# Redesigning an antibody Fv against a STAS/SEC14 domain protein, one variant at a time

The target is a STAS/SEC14 domain-containing protein from an unclassified *Thalassotalea*. The binder is an antibody Fv, a paired heavy and light variable domain.

Target sequence: MSTDDFHICSTSDVLLLTFDEDWALDGYKNRFGESLLEHAKEFNDKKWAVIDDISNWPIKIPEEMEMCNELATRCVEKGFRHCAVCGQEYAISKWMMNKVIPNKVEIAYFDSLSEAKNWLSSLGYNTNFQ

Starting binder, heavy then light chain: VH: QVQLVQSGAEVKKPGASVKVSCKVSGYPINMLVTHWVRQAPGKGLEWMGGFVDIIGFSIYAQKFQGRVTMTEDTSTDTAYMELSSLRSEDTAVYYCATRNIRTTSKRWLHPWGQGTLVTVSS VL: QSVVTQPPSVSAAPGQKVTISCSGSSSNIGGNRVSWYQQLPGTAPKLLIYDSSKRASGIPDRFSGSKSGTSATLGITGLQTGDEADYYCGTVDKTRNEYVFGGGTKLTVL

Modelled complex:
């Protein structure tokens, strides 16, 4: 059982990311990145996707966005190719995601987890979470 | 405690521009989202736009796109809203309001400035 | 007209209870958190309720907020003459990419 302020659920080729309401940006830097890359290792460099629930995201400062971009770039090297974003969406959240997610990753935005799952399933990903 | 103090009342002619200031004390302005809201006499609140200096992001209500510019000067912790091509219907009290970029609750505005009356007389 | 509507006025006697409604759509209230603001005569608005149901610092517990579906409600109990003000709900509209206020409700304490 994780006591972190973030949560990662996986299928054979999809990660679902969720964040706690009082999520502390500074406190997650090493643990989140490390945990994400550990999960990505299990995909053996094959193509994989993310469902990113950003409903509790704060506004990130430029240093934090650069760190997230570096992490996402490492994920691309390990097969990361599609990002379905759900939860709340504002122009500023979309702007931040465009700064963070590398161009090699196709990103799409959805009103619900269900719609995000449908999109990734249409691309051949396994969206059956336990 | 965060406080917002706005510039004084202004009288303008149609076609002119106005630049309203909002000085923030008690917190760095670049760590705030600054919003501008206006209220015509006897009318409700109308959101004009918002600005986040530390990332250089601005968003304006469609109604004001092309006429409004929002800026900040972090050396003086002062926000500015400039509205051009003024019309009589732009007569209103103009408020600045903020929220902290670090809170996960992003849909509320606190604190507010005292308001700046802008009168456009033809 | 605002895409979020409120009754133009409500009234109740001192000591009584009143509710103020805020009606919208799935693109605003239905998918987003709601705030409530009080504007006393001649003053700037101040925050009462954030995150649909949480009281801002210093707000007495006779003020309450709730949200269901595409509607939000501000509740005020133990009405006082000092509560006579205009009340606004506010939220984000995802389709417009704008913050939106309700049209406002004038509360009269008789």
């Amino acid at each position: 059982m994780s006591t972190d302020d973030f949560h990662i659920c996986s299928t054979s080729d999809v990660l679902l990311l969720t964040f706690d309401e009082d999520w502390a940006l500074d406190g997650y830097k090493n643990r989140f990145g490390e945990s994400l890359l550990e999960h990505a290792k299990e995909f053996n460099d094959k193509k994989w996707a993310v469902i990113d629930d950003i409903s509790n995201w704060p506004i990130k400062i430029p240093e934090e966005m650069e760190m997230c971009n570096e992490l996402a770039t490492r994920c691309v090297e390990k097969g990361f190719r599609h990002c379905a974003v759900c939860g709340q969406e504002y122009a500023i959240s979309k702007w931040m995601m465009n700064k963070v997610i590398p161009n090699k990753v196709e990103i799409a935005y959805f009103d619900s987890l269900s719609e995000a799952k449908n999109w990734l399933s249409s691309l051949g990903y396994n969206t059956n979470f336990q | 405690q965060v406080q917002l103090v706005q510039s004084g009342a202004e009288v303008k002619k149609p076609g002119a521009s106005v630049k309203v200031s909002c000085k923030v004390s008690g917190y760095p302005i670049n760590m705030l989202v600054t919003h501008w809201v206006r209220q015509a006499p006897g009318k409700g609140l109308e959101w004009m736009g918002g600005f986040v200096d530390i990332i250089g992001f601005s968003i304006y209500a469609q109604k004001f796109q092309g006429r409004v510019t929002m800026t900040e000067d972090t050396s003086t912790d002062t926000a500015y809203m400039e509205l051009s091509s003024l019309r009589s219907e732009d007569t209103a009290v103009y408020y600045c309001a903020t929220r902290n970029i670090r809170t996960t609750s992003k849909r509320w505005l606190h604190p507010w400035g005292q308001g700046t009356l802008v009168t456009v007389s033809s | 007209q605002s895409v979020v509507t409120q009754p133009p006025s409500v009234s109740a006697a001192p000591g009584q209870k009143v509710t103020i409604s805020c009606s919208g759509s799935s693109s605003n209230i239905g998918g987003n958190r709601v705030s409530w603001y009080q504007q006393l005569p001649g003053t700037a608005p101040k925050l009462l309720i954030y995150d649909s149901s949480k009281r801002a610092s210093g707000i007495p517990d006779r003020f309450s907020g709730s949200k269901s579906g595409t509607s939000a409600t501000l509740g005020i109990t133990g009405l006082q003459t000092g509560d006579e003000a205009d009340y606004y709900c506010g939220t984000v509209d995802k389709t417009r990419n704008e913050y939106v206020f309700g049209g406002g409700t004038k509360l009269t304490v008789l």

Residues are numbered sequentially along each chain shown, not by an antibody scheme. Every verdict on binding here is a prediction drawn from how a modelled interface scored; the structures are computed too, and nothing was measured.

The target site combines a greasy patch (Ile59, Ile61, Pro62, Ile92, Trp95) with acidic residues (Glu21, Glu64, Glu89, Asp111) and an exposed Tyr90. In the starting model, heavy-chain loop CDR-H2 covered the greasy patch with Ile54, Ile55 and Phe57. In CDR-H3, Ile101 met the target's Ile59, Arg102 paired with Glu64, and Thr104 hydrogen-bonded to the backbone of Glu21. The light chain placed Val92 on Tyr90 and Lys94 beside Asp111. Each variant below was built on the parent sequence, meaning the best design up to that point.

1. The first variant combined heavy I54Y/I55V/R102H. In the parent sequence, Ile54 packed on the target's Ile61, Ile55 on Pro62, Ile92 and Trp95, and Arg102 formed a salt bridge with Glu64. The variant was predicted to diminish binding greatly, so the parent sequence stayed. The model gave no dependable placement for the new side chains. One plausible factor is that histidine carries a weaker positive charge than arginine opposite Glu64.

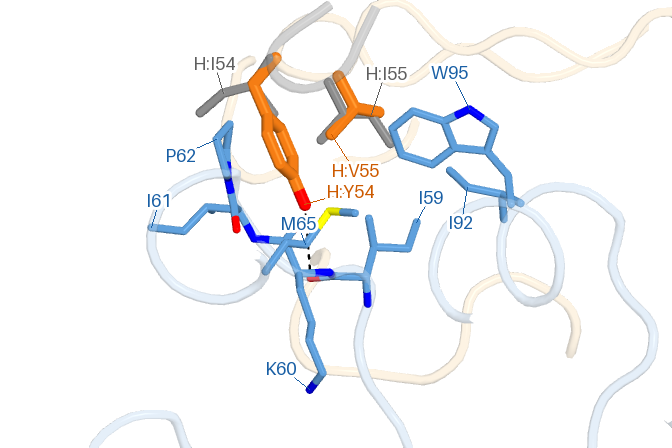
Heavy I54Y and I55V, with the old side chains in gray, the new ones in orange and target residues including Ile61, Pro62, Ile92 and Trp95 in blue. The close-ups each come from a single predicted structure, whose polar contacts are dashed; only those that persist from model to model count as bonds in the text.

2. Next came heavy I55F/R102I, which touched two of the same positions: Ile55 over Pro62, Ile92 and Trp95, and Arg102 beside Glu64. It was expected to be a far weaker binder and was dropped. Again the pose was too uncertain to read contacts from. Isoleucine has no charge to offer Glu64, which may have contributed, but the two replacements cannot be separated.

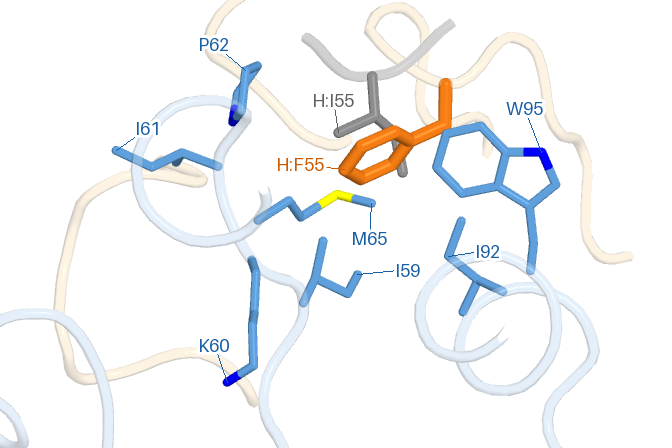
Heavy I55F beside the target's Ile61, Pro62, Ile92 and Trp95.

3. This variant paired heavy K106R with light V92Y. Lys106, in CDR-H3, had no steady contact with the target, while Val92, in CDR-L3, packed on Tyr90. The variant was predicted to boost binding and became the parent sequence. Arg106 now hydrogen-bonded to the backbone of the target's Ser55. Light Tyr92 kept the packing on Tyr90 and added a hydrogen bond to the backbone of Ala91, while light Lys94 gained a salt bridge with Glu89. Tyrosine probably suits position 92 because it offers both an aromatic ring and a polar hydroxyl.

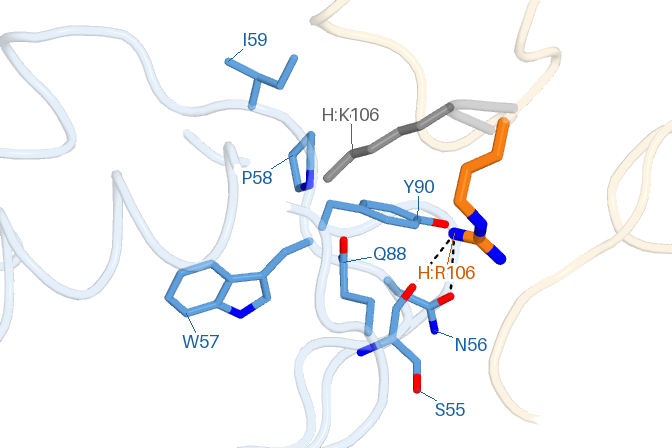
Heavy K106R near the target's Ser55, Asn56 and Trp57.

4. Heavy F57L was combined with light N32T/Y92F. Phe57 packed on the target's Ala91, Ile92 and Trp95; light Asn32 only grazed Tyr90; light Tyr92 held its two contacts, with Tyr90 and Ala91. A large loss of binding was predicted, and the parent sequence was kept. No trustworthy pose emerged. The loss of an aromatic ring at heavy 57 may have hurt, though any of the three replacements could be responsible.

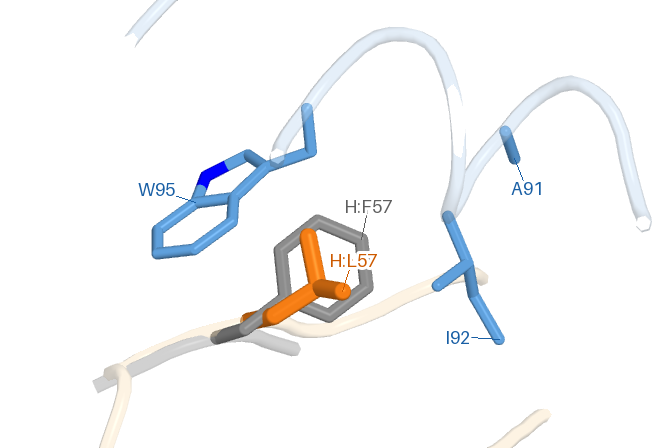
Heavy F57L facing the target's Ala91, Ile92 and Trp95.

5. Four replacements came together: heavy I54L/I55L and light Y92F/K94H. The two isoleucines sat on the greasy patch, Tyr92 bridged Tyr90 and Ala91, and light Lys94 made salt bridges with Glu89 and Asp111. The variant was expected to be a weaker binder and was not carried forward. Both leucines still packed well, even touching more of the patch, and heavy Arg99 gained contacts with Tyr90. However, Phe92 lost the hydrogen bond to Ala91, and His94 kept only a hydrogen bond and packing in place of the salt bridges. The weaker charge at light 94 is a reasonable suspect.

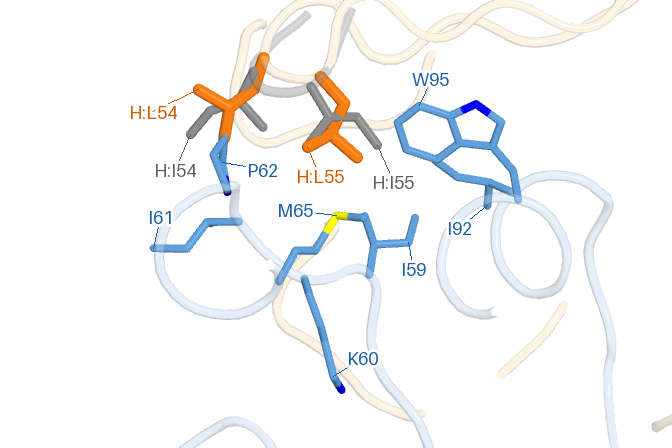
Heavy I54L and I55L over the target's Ile61, Pro62, Ile92 and Trp95.

6. Heavy I101L/R102G was tested with light Y92H. Ile101 packed on the target's Ile59 and shared a backbone-to-backbone hydrogen bond with it; Arg102 paired with Glu64; light Tyr92 held Tyr90 and Ala91. Predicted binding fell sharply, and the parent sequence remained. The new contacts could not be modelled reliably. Glycine has no side chain with which to answer Glu64, a likely part of the problem.

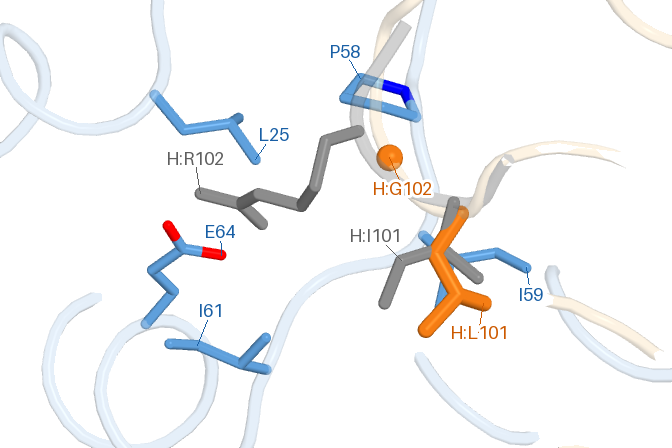
Heavy I101L and R102G, laid onto the earlier design's pose, near the target's Ile59 and Glu64.

7. Heavy R102Y joined light N32L/R33T/N97Y. Besides the Arg102 salt bridge to Glu64, the light-chain residues made modest contacts: Asn32 lightly with Tyr90, Arg33 lightly with Ser55 and Asn56, and Asn97 by packing on Ala91. This was expected to be a much weaker binder, and it was set aside. With no settled pose, blame cannot be assigned, but tyrosine, too, lacks the positive charge that Glu64 seems to favor.

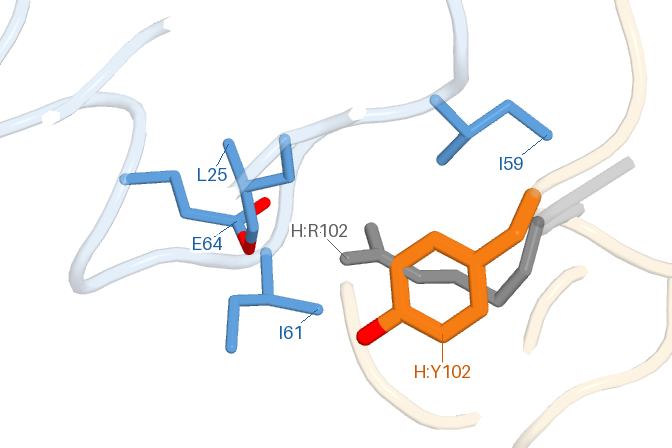
Heavy R102Y near the target's Leu25, Ile59, Ile61 and Glu64.

8. This variant carried heavy F57Y and light Y92R. Phe57 packed on Ala91, Ile92 and Trp95, and light Tyr92 on Tyr90, with its hydrogen bond to Ala91. The prediction was a severe drop in binding, leaving the parent sequence unchanged. The model did not place either new residue with confidence. Tyrosine keeps the ring at heavy 57 but adds a polar hydroxyl, which may be unwelcome in a greasy contact.

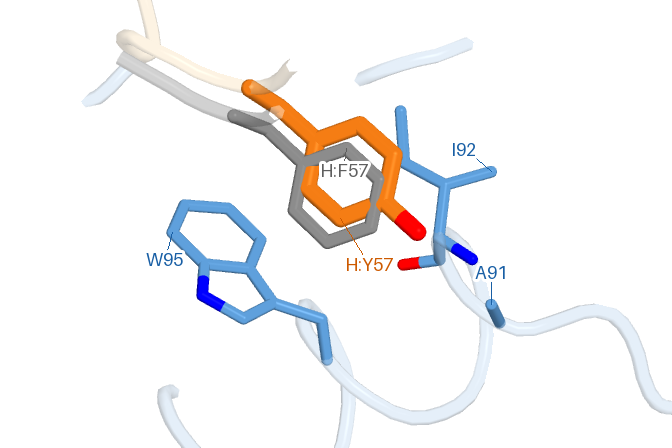
Heavy F57Y against the target's Ala91, Ile92 and Trp95.

9. Heavy T104I was paired with light K94E. Thr104 packed on Glu21 and hydrogen-bonded to its backbone, while light Lys94 made salt bridges with Glu89 and Asp111. The variant was predicted to diminish binding greatly and was discarded. Here the pose was readable: Ile104 packed on Glu21 and Asn56 without the hydrogen bond, and light Glu94 sat close to two acidic residues. Repulsion between like charges is the likeliest reason.

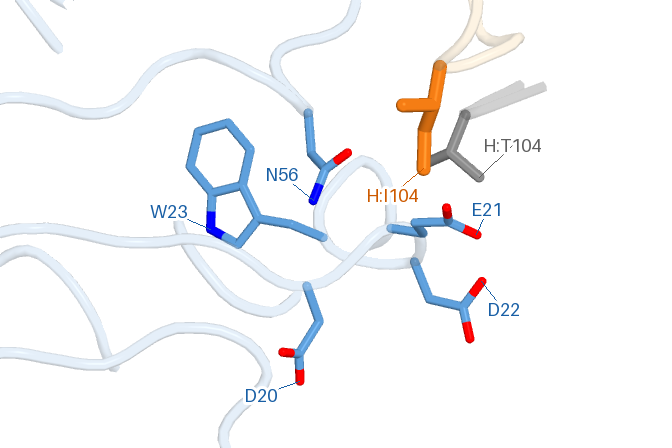
Heavy T104I near the target's Glu21 and Asn56.

10. Heavy W108K came with light N97D. Trp108, in CDR-H3, packed on the target's Tyr90, and light Asn97 on Ala91. Predicted binding was essentially unchanged, so the parent sequence stayed. Lys108 lost the contact with Tyr90, while Asp97 still packed on Ala91. Perhaps the tryptophan contact added little, or the two replacements offset each other.

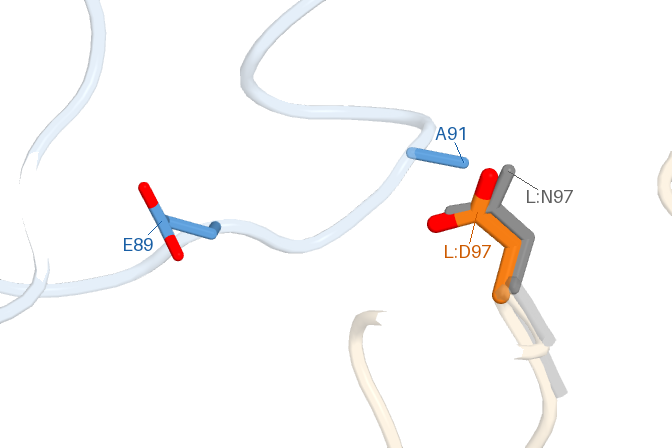
Light N97D beside the target's Glu89 and Ala91.

11. Heavy V33M was combined with light N32F/R33K/N97D. Heavy Val33 brushed Ile59, light Asn32 brushed Tyr90, light Arg33 lightly met Ser55 and Asn56, and light Asn97 packed on Ala91. The variant was expected to be a stronger binder and became the new parent sequence. Light Phe32 now packed on Glu89 and Tyr90, and light Asp97 formed a salt bridge with the target's Lys94. Neither Met33 nor Lys33 made a steady contact. The added aromatic surface and opposite charge plausibly helped, but their shares are unknown.

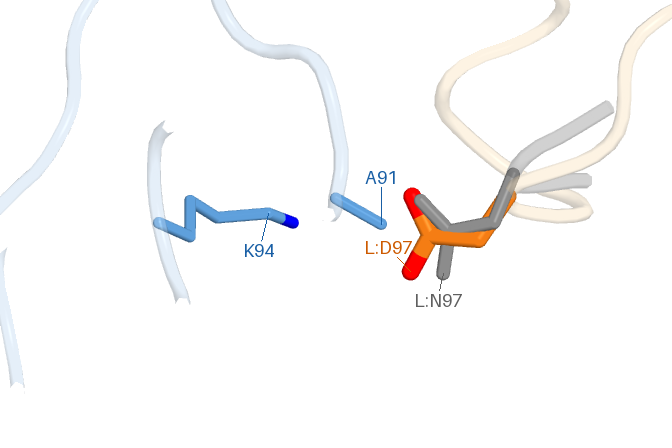
Light N97D near the target's Ala91 and Lys94.

12. Three heavy-chain replacements were made: I54N/F57P/T104L. Ile54 packed on Ile61, Phe57 on Ala91, Ile92 and Trp95, and Thr104 on Asn56. Binding was predicted to collapse to a much lower level, and the variant was rejected. No firm pose was available. Placing polar asparagine against the greasy patch may be one cause among several.

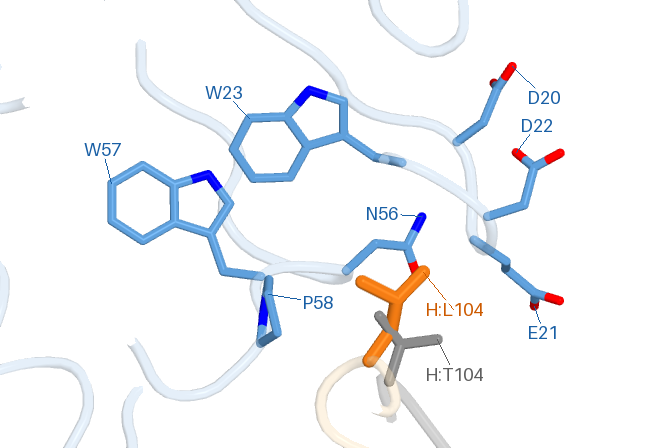
Heavy T104L near the target's Glu21, Asn56 and Pro58.

13. Heavy V52N/F57I/R99Y was joined by light Y92P. Val52 and Arg99 only skimmed Ile92 and Ile59, whereas Phe57 and light Tyr92 made fuller contacts with the patch and with Tyr90. The variant was expected to be far weaker, so the parent sequence held. Its contacts could not be resolved. Proline cannot supply the aromatic ring or hydroxyl of Tyr92, which may have mattered.

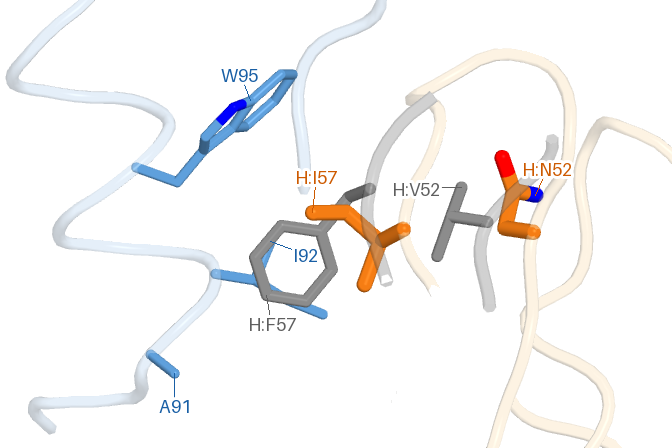
Heavy V52N and F57I near the target's Ala91, Ile92 and Trp95.

14. Heavy I101L/W108Y was tested with light Y99I. Ile101 packed on Ile59 and shared the backbone hydrogen bond; heavy Trp108 and light Tyr99 both packed on Tyr90. Predicted binding was diminished, and the parent sequence was retained. Leu101 still packed on Ile59, but the backbone bond was gone. Tyr108 and Ile99 lost Tyr90, and light Asp97 lost its salt bridge. This general thinning of contacts fits the weaker prediction.

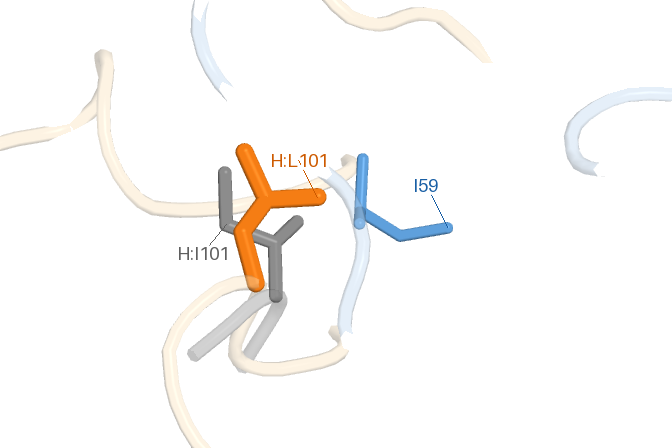
Heavy I101L beside the target's Ile59.

15. Heavy F57I/R102D/T104V came with light Y92I. Arg102 now packed on Leu25, hydrogen-bonded to the backbone of Ile59 and paired with Glu64, while Phe57, Thr104 and light Tyr92 held their usual places. A steep loss in binding was predicted, and nothing was carried forward. The pose was unreliable, but aspartate would put a negative charge where arginine had faced Glu64, a probable source of repulsion.

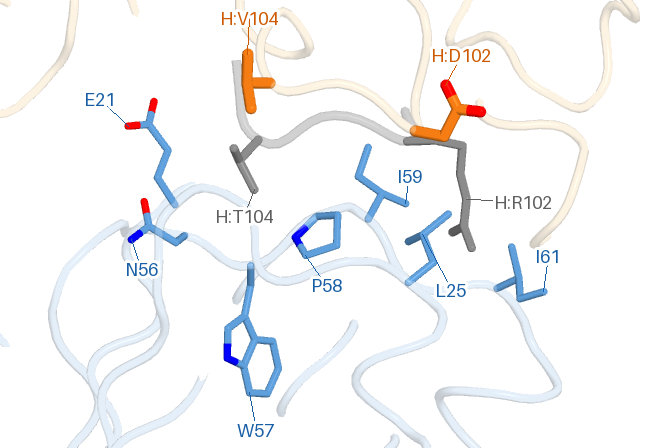
Heavy R102D and T104V, laid onto the earlier design's pose, near the target's Glu21, Asn56 and Ile59.

16. This variant joined heavy R107T/W108K to light A56L. Trp108 packed on Tyr90; Arg107 and light Ala56 had no steady contact with the target. The variant was predicted to boost binding and replaced the parent sequence. None of the three new residues touched the target steadily. Instead, the unchanged Arg106 packed on Tyr90 and hydrogen-bonded to Ser93. Removing bulky Trp108 may have made room for it, but the contacts explain the gain only in part.

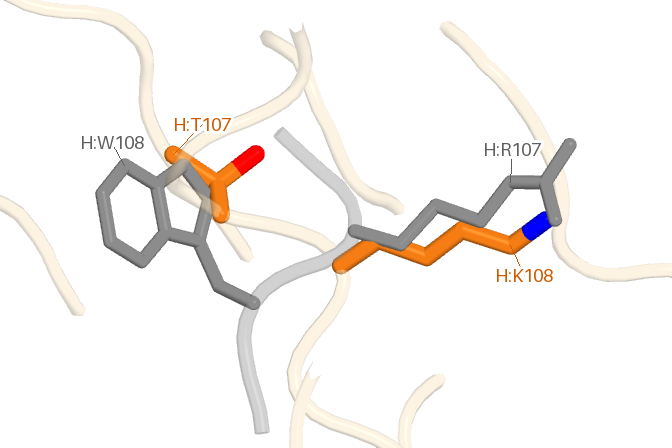
Heavy R107T and W108K, with the old binder laid onto the new pose and no target residue close enough to draw.

17. Heavy I54F/I55M met light Y92V/D97I. The isoleucines covered Ile61, Pro62, Ile92 and Trp95; light Tyr92 held Tyr90 and Ala91; light Asp97 paired with the target's Lys94. This was expected to be a much weaker binder, and the parent sequence stood. Phe54 still packed well, but Met55 shifted to Met65, Trp95 and Met96. Val92 lost its hydrogen bond, and Ile97 lost the salt bridge. Replacing polar or charged side chains with greasy ones probably cost the light chain its specific contacts.

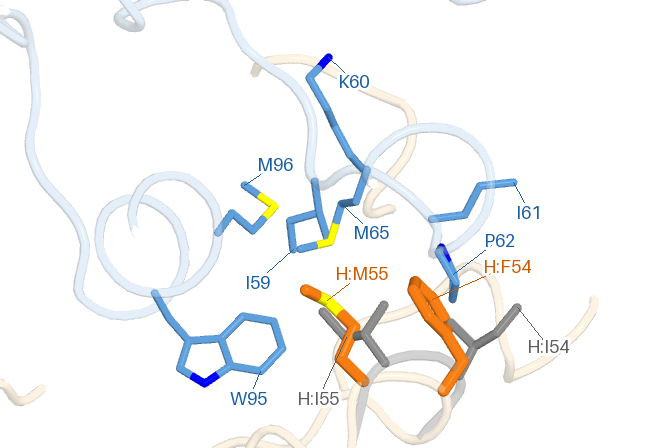
Heavy I54F and I55M near the target's Ile61, Pro62, Met65 and Trp95.

The best design overall was therefore the variant from paragraph 16, predicted to bind far more strongly than the starting Fv.

Final binder, heavy then light chain: VH: QVQLVQSGAEVKKPGASVKVSCKVSGYPINMLMTHWVRQAPGKGLEWMGGFVDIIGFSIYAQKFQGRVTMTEDTSTDTAYMELSSLRSEDTAVYYCATRNIRTTSRTKLHPWGQGTLVTVSS VL: QSVVTQPPSVSAAPGQKVTISCSGSSSNIGGFKVSWYQQLPGTAPKLLIYDSSKRLSGIPDRFSGSKSGTSATLGITGLQTGDEADYYCGTYDKTRDEYVFGGGTKLTVL

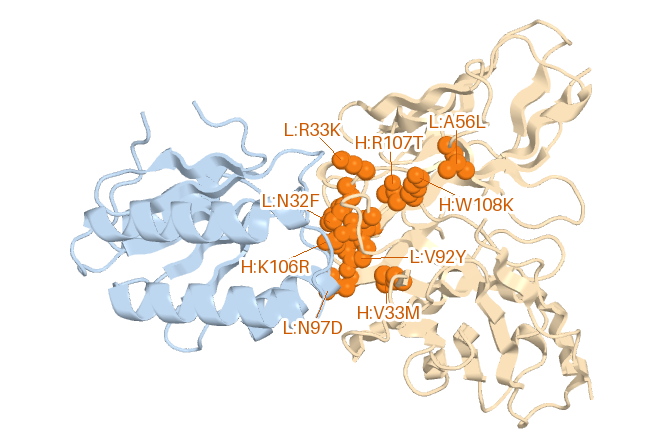
The whole final complex, with the target in pale blue, the binder in pale orange and side chains that differ from the start as orange spheres.

What does this target want from a binder? The predictions favor a greasy heavy-chain CDR-H2: isoleucine at 54 and 55, and phenylalanine at 57, against Ile61, Pro62, Ile92 and Trp95. Every replacement tried there came in a losing variant, including other greasy residues, though always with partners.

In CDR-H3, they favor arginine at 102, facing Glu64; neutral, weakly charged and acidic substitutes all appeared in losing variants. Isoleucine at 101 and threonine at 104 also look worth keeping, and arginine at 106 can reach Tyr90 and Ser93. Tryptophan at 108 seems dispensable, since lysine there appeared in both a neutral and an improved variant.

On the light chain, the predictions favor aromatic residues around Tyr90: phenylalanine at 32 and tyrosine at 92 and 99. They also favor lysine at 94, near Glu89 and Asp111, and aspartate at 97, near the target's Lys94. The clearest thing to avoid is negative charge beside the target's acidic residues. Because replacements were always tested in groups, these are well-supported leads, not proven rules for single positions.